User: The target is methylated-DNA--protein-cysteine methyltransferase from Neiella.

Target sequence: MSQLHYHLFATPLGDMIAVTDALQPHSPLVRLEFEDSFRGDLSTASLAANHPVLTETENQVNEYFAATRTNFDLPLAPIGTPFQQSVWQVLRSISYGTSRSYSEQASQIGHPKAVRAVGAANGQNPIAIIIPCHRVIARNGKLTGYAGGLRRKQWLRDFEHC

Starting minibinder: SSEEWDRLEETLDRTERRLDEVDSLKDAHDLAGDFLSVLQVGYPLSDETDEKIDEVFDRVVELRESDDPDAMEKIKEAVRDLIDDLREYVREQR

Co-folded model of the target and the binder:
Amino acid sequence: MSQLHYHLFATPLGDMIAVTDALQPHSPLVRLEFEDSFRGDLSTASLAANHPVLTETENQVNEYFAATRTNFDLPLAPIGTPFQQSVWQVLRSISYGTSRSYSEQASQIGHPKAVRAVGAANGQNPIAIIIPCHRVIARNGKLTGYAGGLRRKQWLRDFEHC
Amino acid sequence: SSEEWDRLEETLDRTERRLDEVDSLKDAHDLAGDFLSVLQVGYPLSDETDEKIDEVFDRVVELRESDDPDAMEKIKEAVRDLIDDLREYVREQR
Repeated sequence: MSQLHYHLFATPLGDMIAVTDALQPHSPLVRLEFEDSFRGDLSTASLAANHPVLTETENQVNEYFAATRTNFDLPLAPIGTPFQQSVWQVLRSISYGTSRSYSEQASQIGHPKAVRAVGAANGQNPIAIIIPCHRVIARNGKLTGYAGGLRRKQWLRDFEHC
Repeated sequence: SSEEWDRLEETLDRTERRLDEVDSLKDAHDLAGDFLSVLQVGYPLSDETDEKIDEVFDRVVELRESDDPDAMEKIKEAVRDLIDDLREYVREQR
């Protein structure tokens, strides 16, 4: 019976909430979102600021914003449909400072016509920054769909020199 | 296959019932996105039907980002209209 555990910490883009679904030290990160756009339910969750995965999430995110980390090494278990999972998995292969189009992403997952469905799945990404949906844009350069807001998406893209 | 069409009709019915329960713009947007995604990746729909789905995707995104006080209900209406179109499409295929 899983109990949600969370840790809240500050970033230059606002406070973030990291969530794991168990207390074991190896329990994976299931959610990382900005507090003001958080989509999880913490009403029955326990604060676990010292949980090793949650603490390490904060450390690596701090290093990312300090421009000393470009890759994350954390156990992740984002919860979603099989389609969403395939979209998020492909996101993880997009290198820091590079971009992909939604069309390229749709082709990579074997559904080249499902570009808008891919966009919707990117917008539902539960693990912001670490699963880098800010690195995907429309082929014409237009920003669409980001759980933390399009201003944050543009900021992250500028920060990484996408 | 007959089983695929049965499964699609069940998806349409379930989505319609869930729409009745939605009471926020965010939830309407999220329900619509999930439904439209299931349609495009899970069923052998015609190019014309895929284009209709894309149009509804665009409309839902536009409404989500608008200041329109009726945006939630307009998203629900757009999804219901598509459900009706798809029921007719399924009848024509069977």

All structures and effects of sequence changes here are inferred from computer predictions, not measured.

What does Asp34Ser do in the binder's second helix?

Advisor: Asp34 only grazes the target's Gln84. With serine, computed binding goes down. Ser34 brushes Gln84 and Gln124, and such faint contacts do not explain the drop. The starting design remains the current lead.

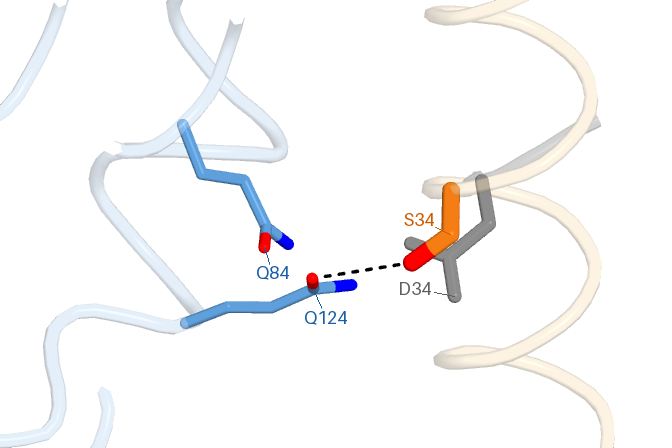
Asp34Ser near Gln84 and Gln124, with the old side chain gray, the new one orange and target residues blue. Throughout, dashed lines are the polar contacts of just the one model drawn; the text goes by what most predictions agree on, which may be fewer bonds.

User: What about Lys26Glu, in the same helix?

Advisor: Lys26 rests against the target's Arg39. Reversing its charge leaves computed binding essentially unchanged. Glu26 forms a salt bridge with Arg39, as does the binder's Asp30, but exposed charge pairs may gain little over contact with water. The substitution is not kept.

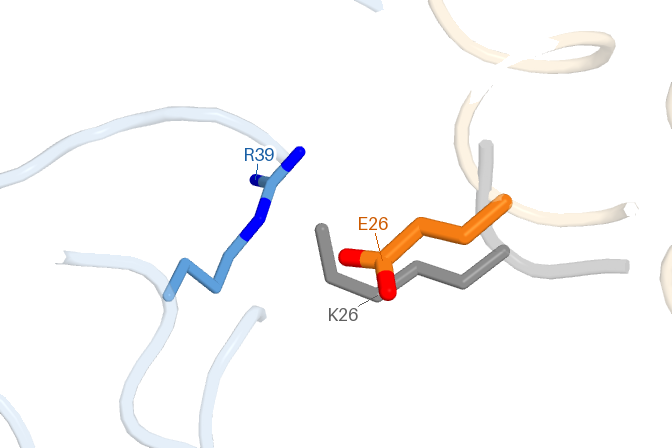
Lys26Glu beside the target's Arg39.

User: And Phe57Leu, in the third helix?

Advisor: Phe57 lies against the target's Arg116 and Ala117. The modelled interface deteriorates sharply, and the binder can no longer be placed reliably. Leucine is hydrophobic too, so the likely loss is the broad, flat ring, which can cover both an arginine side chain and a small alanine.

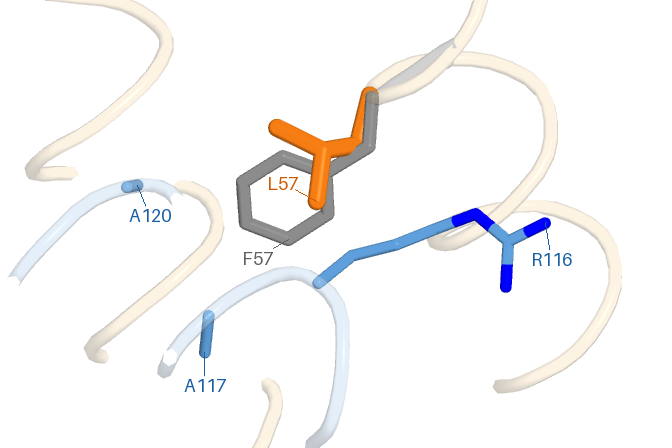
Phe57Leu laid onto the earlier design's pose, with the target's Arg116, Ala117 and Ala120.

User: How do Gln40Asn, Phe57Leu and Asp58Glu fare together?

Advisor: Gln40 touches the target's Ala114, while Phe57 and Asp58 both meet Arg116, the aspartate through a salt bridge. This design ranks far lower, with no dependable binding arrangement. Phe57Leu alone does as much, so the other substitutions cannot be judged.

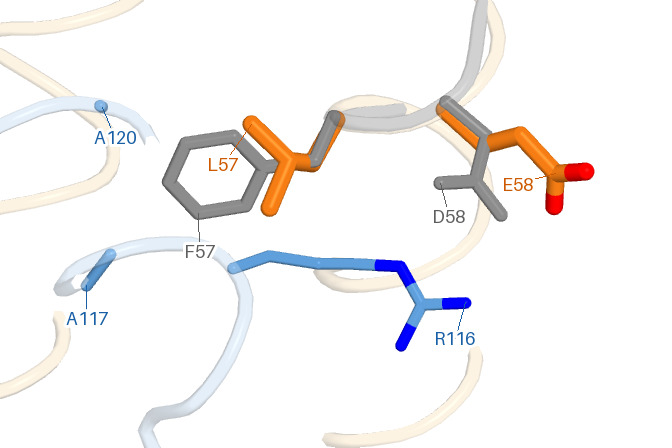
Phe57Leu and Asp58Glu laid onto the earlier design's pose, near the target's Arg116, Ala117 and Ala120.

User: What happens with Asp30Leu, Val41Met, Phe57Leu and Asp58Asn?

Advisor: Asp30 hydrogen-bonds to the target's Gln124, Val41 sits against Phe83 and His111, and positions 57 and 58 engage Arg116. Computed binding falls steeply, and the binder's position becomes uncertain. Removing the acids could contribute, but Phe57Leu is again a sufficient explanation.

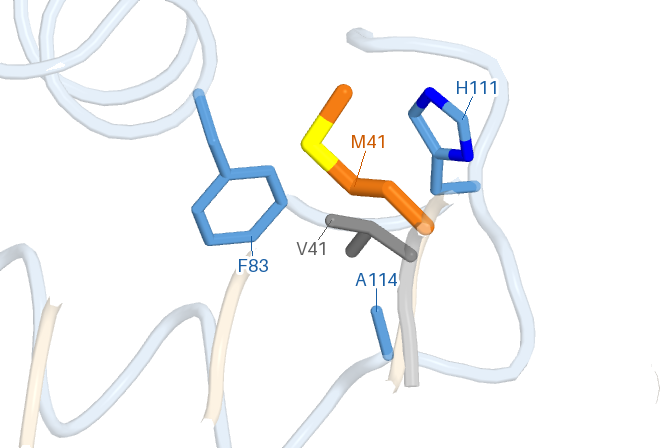
Val41Met with the target's Phe83, His111 and Ala114.

User: Suppose the substitutions are Asp47Thr, Phe57Tyr and Asp58Asn?

Advisor: Asp47 pairs with the target's Lys113, Phe57 covers Arg116 and Ala117, and Asp58 pairs with Arg116. The combination is computed to be strongly unfavorable, and no trustworthy pose emerges. Tyrosine keeps the ring but adds a hydroxyl, and both acids lose their charge, so either change could be responsible.

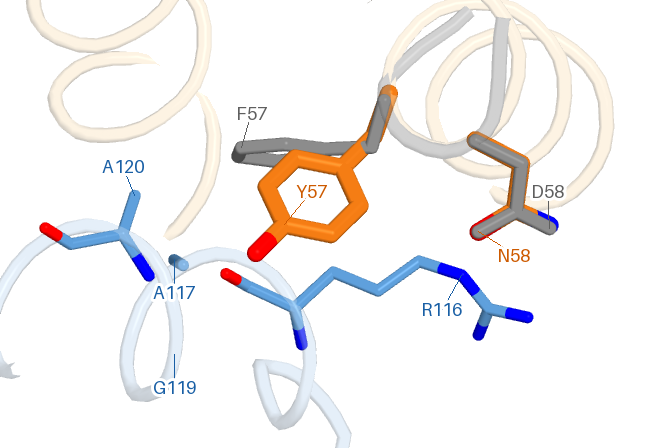
Phe57Tyr and Asp58Asn laid onto the earlier design's pose, near the target's Arg116, Ala117, Gly119 and Ala120.

User: How about Lys26Glu, Asp30Tyr and Asp54Ser?

Advisor: Lys26 touches the target's Arg39, Asp30 bonds to Gln124, and Asp54 makes a salt bridge with Arg116. The design ranks lower. Glu26 finds no lasting partner, Tyr30 leans on Gln124 without the hydrogen bond, and Ser54 touches Arg116 without balancing its charge. Since Lys26Glu alone is neutral, those lost polar interactions are the likelier causes.

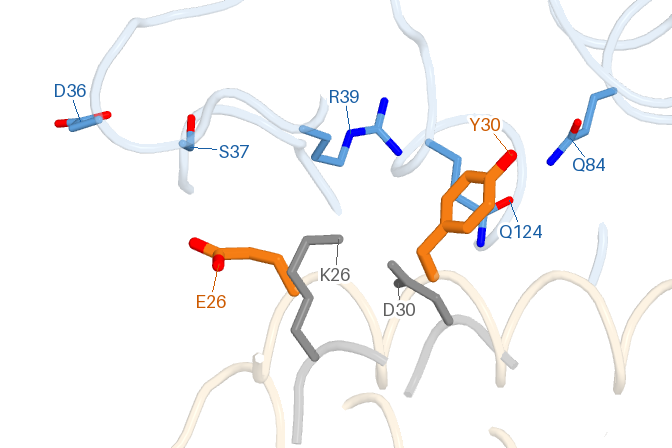
Asp30Tyr and Lys26Glu near the target's Ser37, Arg39, Gln84 and Gln124.

User: What comes of Asp30Glu, Gln40Met, Asp50Asn and Phe57Asn?

Advisor: On the target, Asp30 meets Gln124, Gln40 meets Ala114, Asp50 just reaches Lys113, and Phe57 covers Arg116 and Ala117. The modelled interface deteriorates severely, leaving no reliable contacts to inspect. A small polar amide replacing the phenyl ring is the chief suspect, though it is not isolated here.

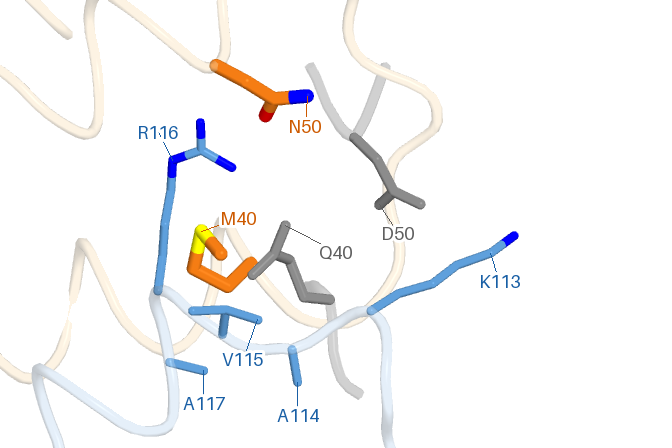
Gln40Met and Asp50Asn beside the target's stretch from Lys113 to Ala117.

User: And Asp47His, Asp54Gln and Phe57Ile?

Advisor: The aspartates form salt bridges with the target's Lys113 and Arg116, respectively, and Phe57 lies on Arg116 and Ala117. Computed binding goes down sharply, with no settled placement. Isoleucine probably shares leucine's inability to stand in for the ring, and this basic patch also loses acidic partners.

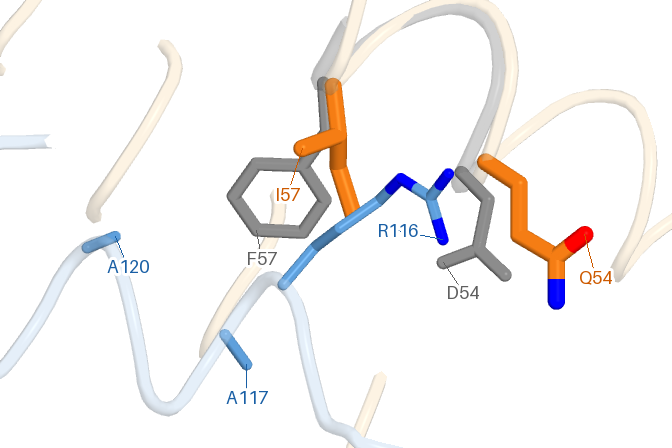
Phe57Ile and Asp54Gln laid onto the earlier design's pose, with the target's Arg116, Ala117 and Ala120.

User: What do Gln40Phe, Asp54Glu and Phe57Ala do?

Advisor: Gln40 contacts the target's Ala114, while Asp54 and Phe57 share Arg116. The design ranks much lower, and its docking is unresolved. Glutamate preserves the charge, but alanine removes the ring at 57, and a new ring at 40 evidently does not rescue the combination.

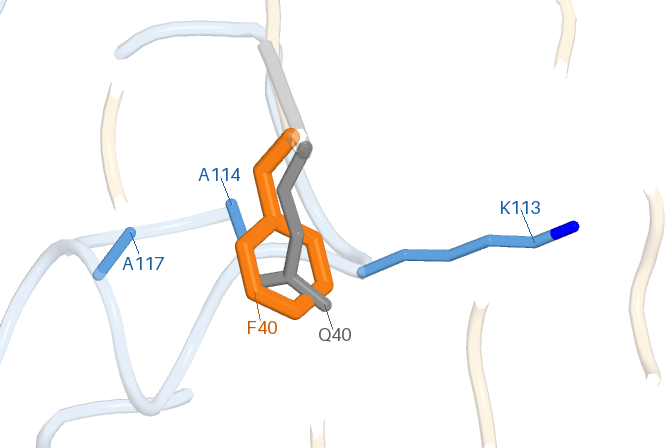
Gln40Phe laid onto the earlier design's pose, near the target's Lys113, Ala114 and Ala117.

User: What about Val41Ile by itself?

Advisor: Val41 nestles against the target's Phe83 and His111. Computed binding holds about steady. Ile41 touches the same rings, suggesting that the site accepts a slightly larger branched side chain without rewarding it. The starting design is still the current lead.

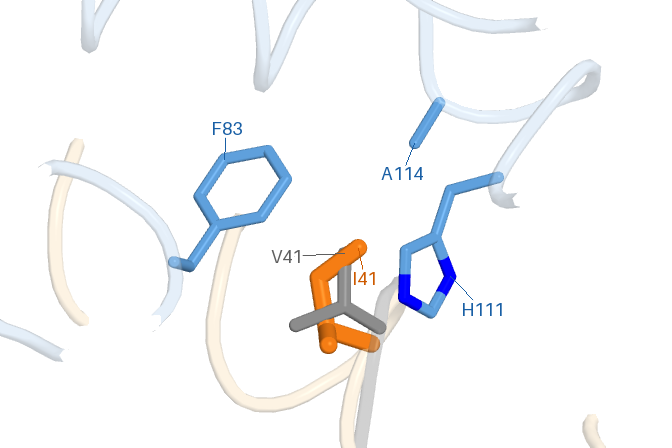
Val41Ile with the target's Phe83, His111 and Ala114.

User: And Lys26Arg?

Advisor: Lys26 lies along the target's Arg39. With arginine, the modelled interface improves, and this design becomes the current lead. Arg26 still touches Arg39 and hydrogen-bonds to the backbone of the target's Ser37 and Phe38. The binder's Asp30 trades its bond to Gln124 for a salt bridge with Arg39, while Asp34 takes over at Gln124. Arginine's forked tip suits backbone carbonyls, and these bonds plausibly outweigh having like charges close together.

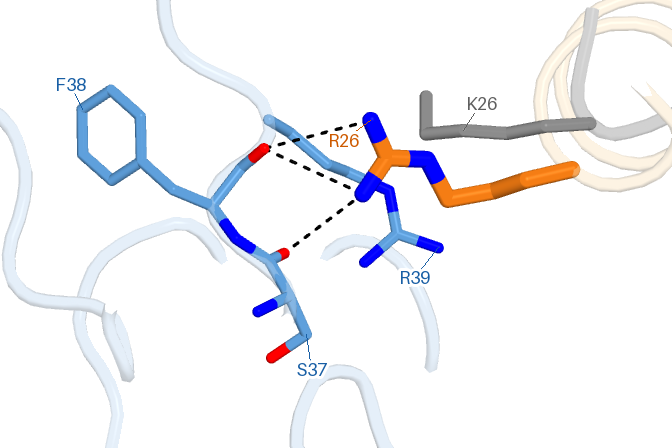
Lys26Arg beside the target's Ser37, Phe38 and Arg39.

User: What follows from Gly33Ile, Gly42Asp, Pro44Asp and Val61Phe?

Advisor: Gly33 scarcely reaches the target's Ala120, and the others make no consistent target contact. Computed binding goes up, and all four substitutions enter the current lead. Ile33 now presses on Ala120, and Phe61 lies against Arg116 and Ala120, while the new aspartates find no target partner. Arg26 loses its bond to Phe38 and its packing against Arg39, and Asp30 leaves Gln124. Added hydrophobic cover around Ala120 is the likely benefit, although no single substitution can be credited.

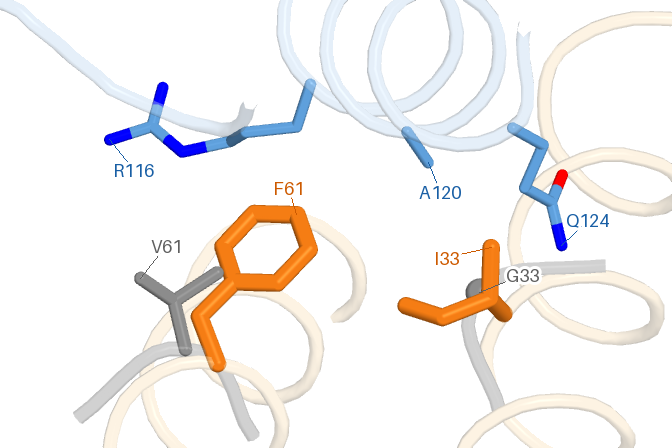
Gly33Ile and Val61Phe with the target's Arg116, Ala120 and Gln124.

User: How does that design respond to Val41Ile, Asp54Thr, Phe57Leu and Asp58Thr?

Advisor: Val41 touches the target's Phe83 and His111, and the other three all engage Arg116. The set is computed to be highly unfavorable, and the binder has no credible pose. Val41Ile was neutral earlier, which points to the loss of the ring and acids around Arg116. Phe61 apparently cannot hold that site without them.

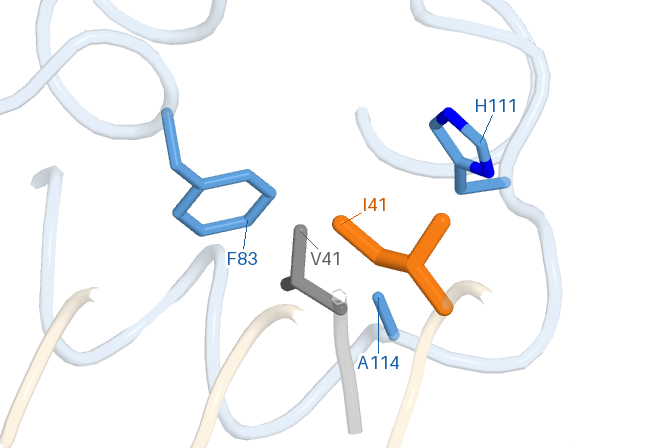
Val41Ile near the target's Phe83, His111 and Ala114.

User: What about Arg14Glu, Ser37Thr and Val56Ala?

Advisor: The binder's Ser37 by now only skims the target's Ala117, and Arg14 and Val56 have no stable target contacts. This design ranks higher and becomes the current lead, carrying all three substitutions. Thr37 fits against Phe83 and Ala117. Nearby, the binder's Gln40 gains hydrogen bonds to the backbone of Arg116 and Ala117, and Asp50 forms a salt bridge with Lys113. Threonine's extra methyl may fill a small gap, but indirect effects from Glu14 and Ala56, which do not engage the target, remain possible.

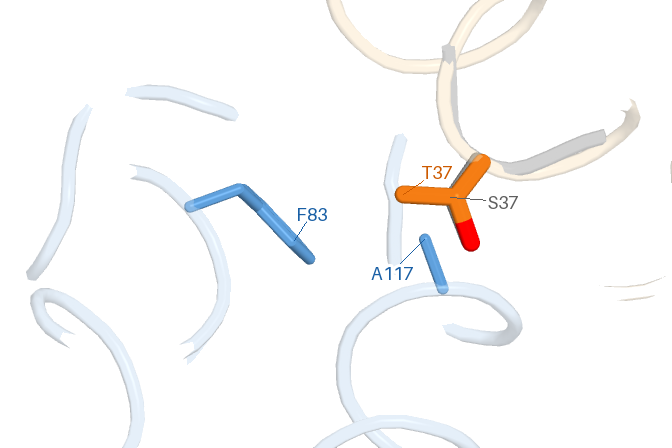
Ser37Thr with the target's Phe83 and Ala117.

User: And Thr37Ser, Val38Asp, Val41Arg and Asp47Glu?

Advisor: Thr37 contacts the target's Phe83 and Ala117, and Val41 contacts Phe83 and His111. Val38 and Asp47 have no regular target partner in the current lead. Computed binding drops a long way. Ser37 keeps Ala117 but loses Phe83, and Ile33 comes away from Ala120. Arg41 still touches both rings and adds a backbone hydrogen bond with His111, while Asp38 and Glu47 gain no contacts. Removing a methyl and bringing charges into a largely nonpolar patch probably loosens the fit, though the effects cannot be separated.

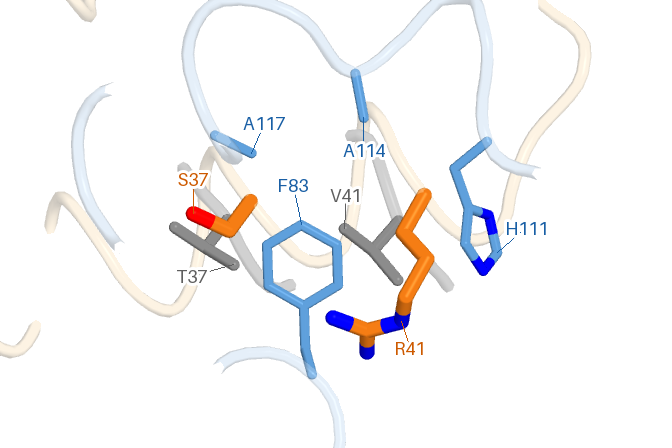
Val41Arg and Thr37Ser with the target's Phe83, His111, Ala114 and Ala117.

User: What does Arg91Lys do?

Advisor: Arg91, in the binder's fourth helix, has no sustained contact with the target. The design ranks about level with the current lead and is not adopted. Lys91 makes no contact either, as expected for a charge-preserving swap away from the interface.

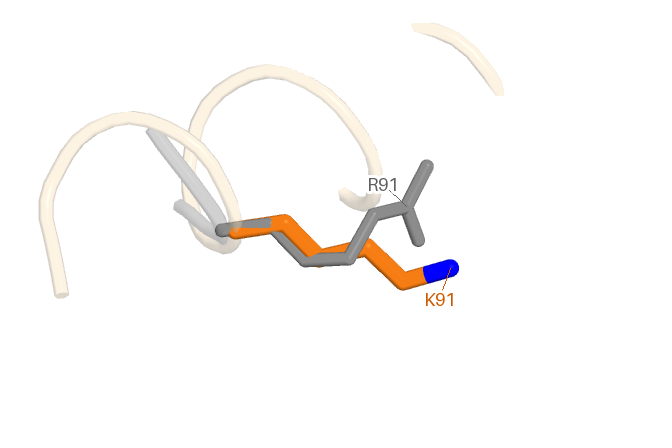
Arg91Lys, with no target residue close enough to be drawn.

User: Which design is best overall?

Advisor: It is the one carrying Arg14Glu, Lys26Arg, Gly33Ile, Ser37Thr, Gly42Asp, Pro44Asp, Val56Ala and Val61Phe. It ranks far higher than the start, and its interface is predicted with confidence.

Final sequence: SSEEWDRLEETLDETERRLDEVDSLRDAHDLAIDFLTVLQVDYDLSDETDEKIDEAFDRVFELRESDDPDAMEKIKEAVRDLIDDLREYVREQR

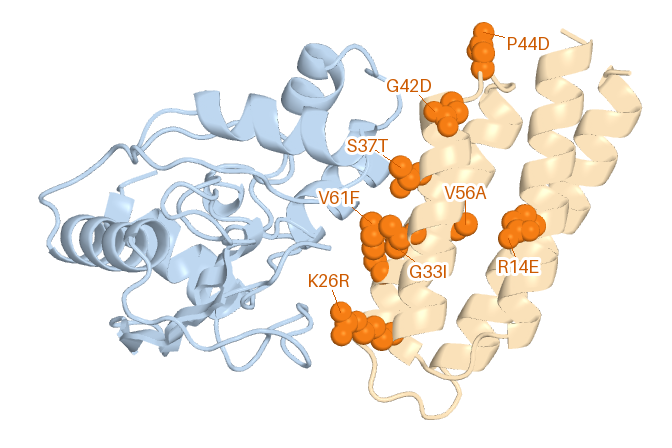
The whole final complex, with the target pale blue, the binder pale orange and side chains that differ from the start as orange spheres.

User: What does this target want from a binder?

Advisor: The predictions favor a binder that surrounds the target's Arg116 with rings and acids. Phe57 covers Arg116 and Ala117, Phe61 extends that cover to Ala120, and Asp54 and Asp58 supply salt bridges. Phe57 has the strongest support: every design replacing it ranks far lower, although only leucine is tested alone.

Along the binder's second helix, the predictions favor compact, branched side chains: Ile33 on the target's Ala120, Thr37 on Phe83 and Ala117, and valine or isoleucine at 41 on Phe83 and His111. Polar groups complete the interface, with Gln40 bonding to the backbone of Arg116 and Ala117, Asp50 pairing with Lys113, and Arg26 ending up against Arg39 and bonded to its backbone.

The changes to avoid are replacing Phe57, swapping Asp34 for serine and, on the less direct evidence of combined substitutions, removing the acids around Arg116 or putting charges at 38 and 41. An added salt bridge, as with Glu26, does not by itself guarantee better predicted binding.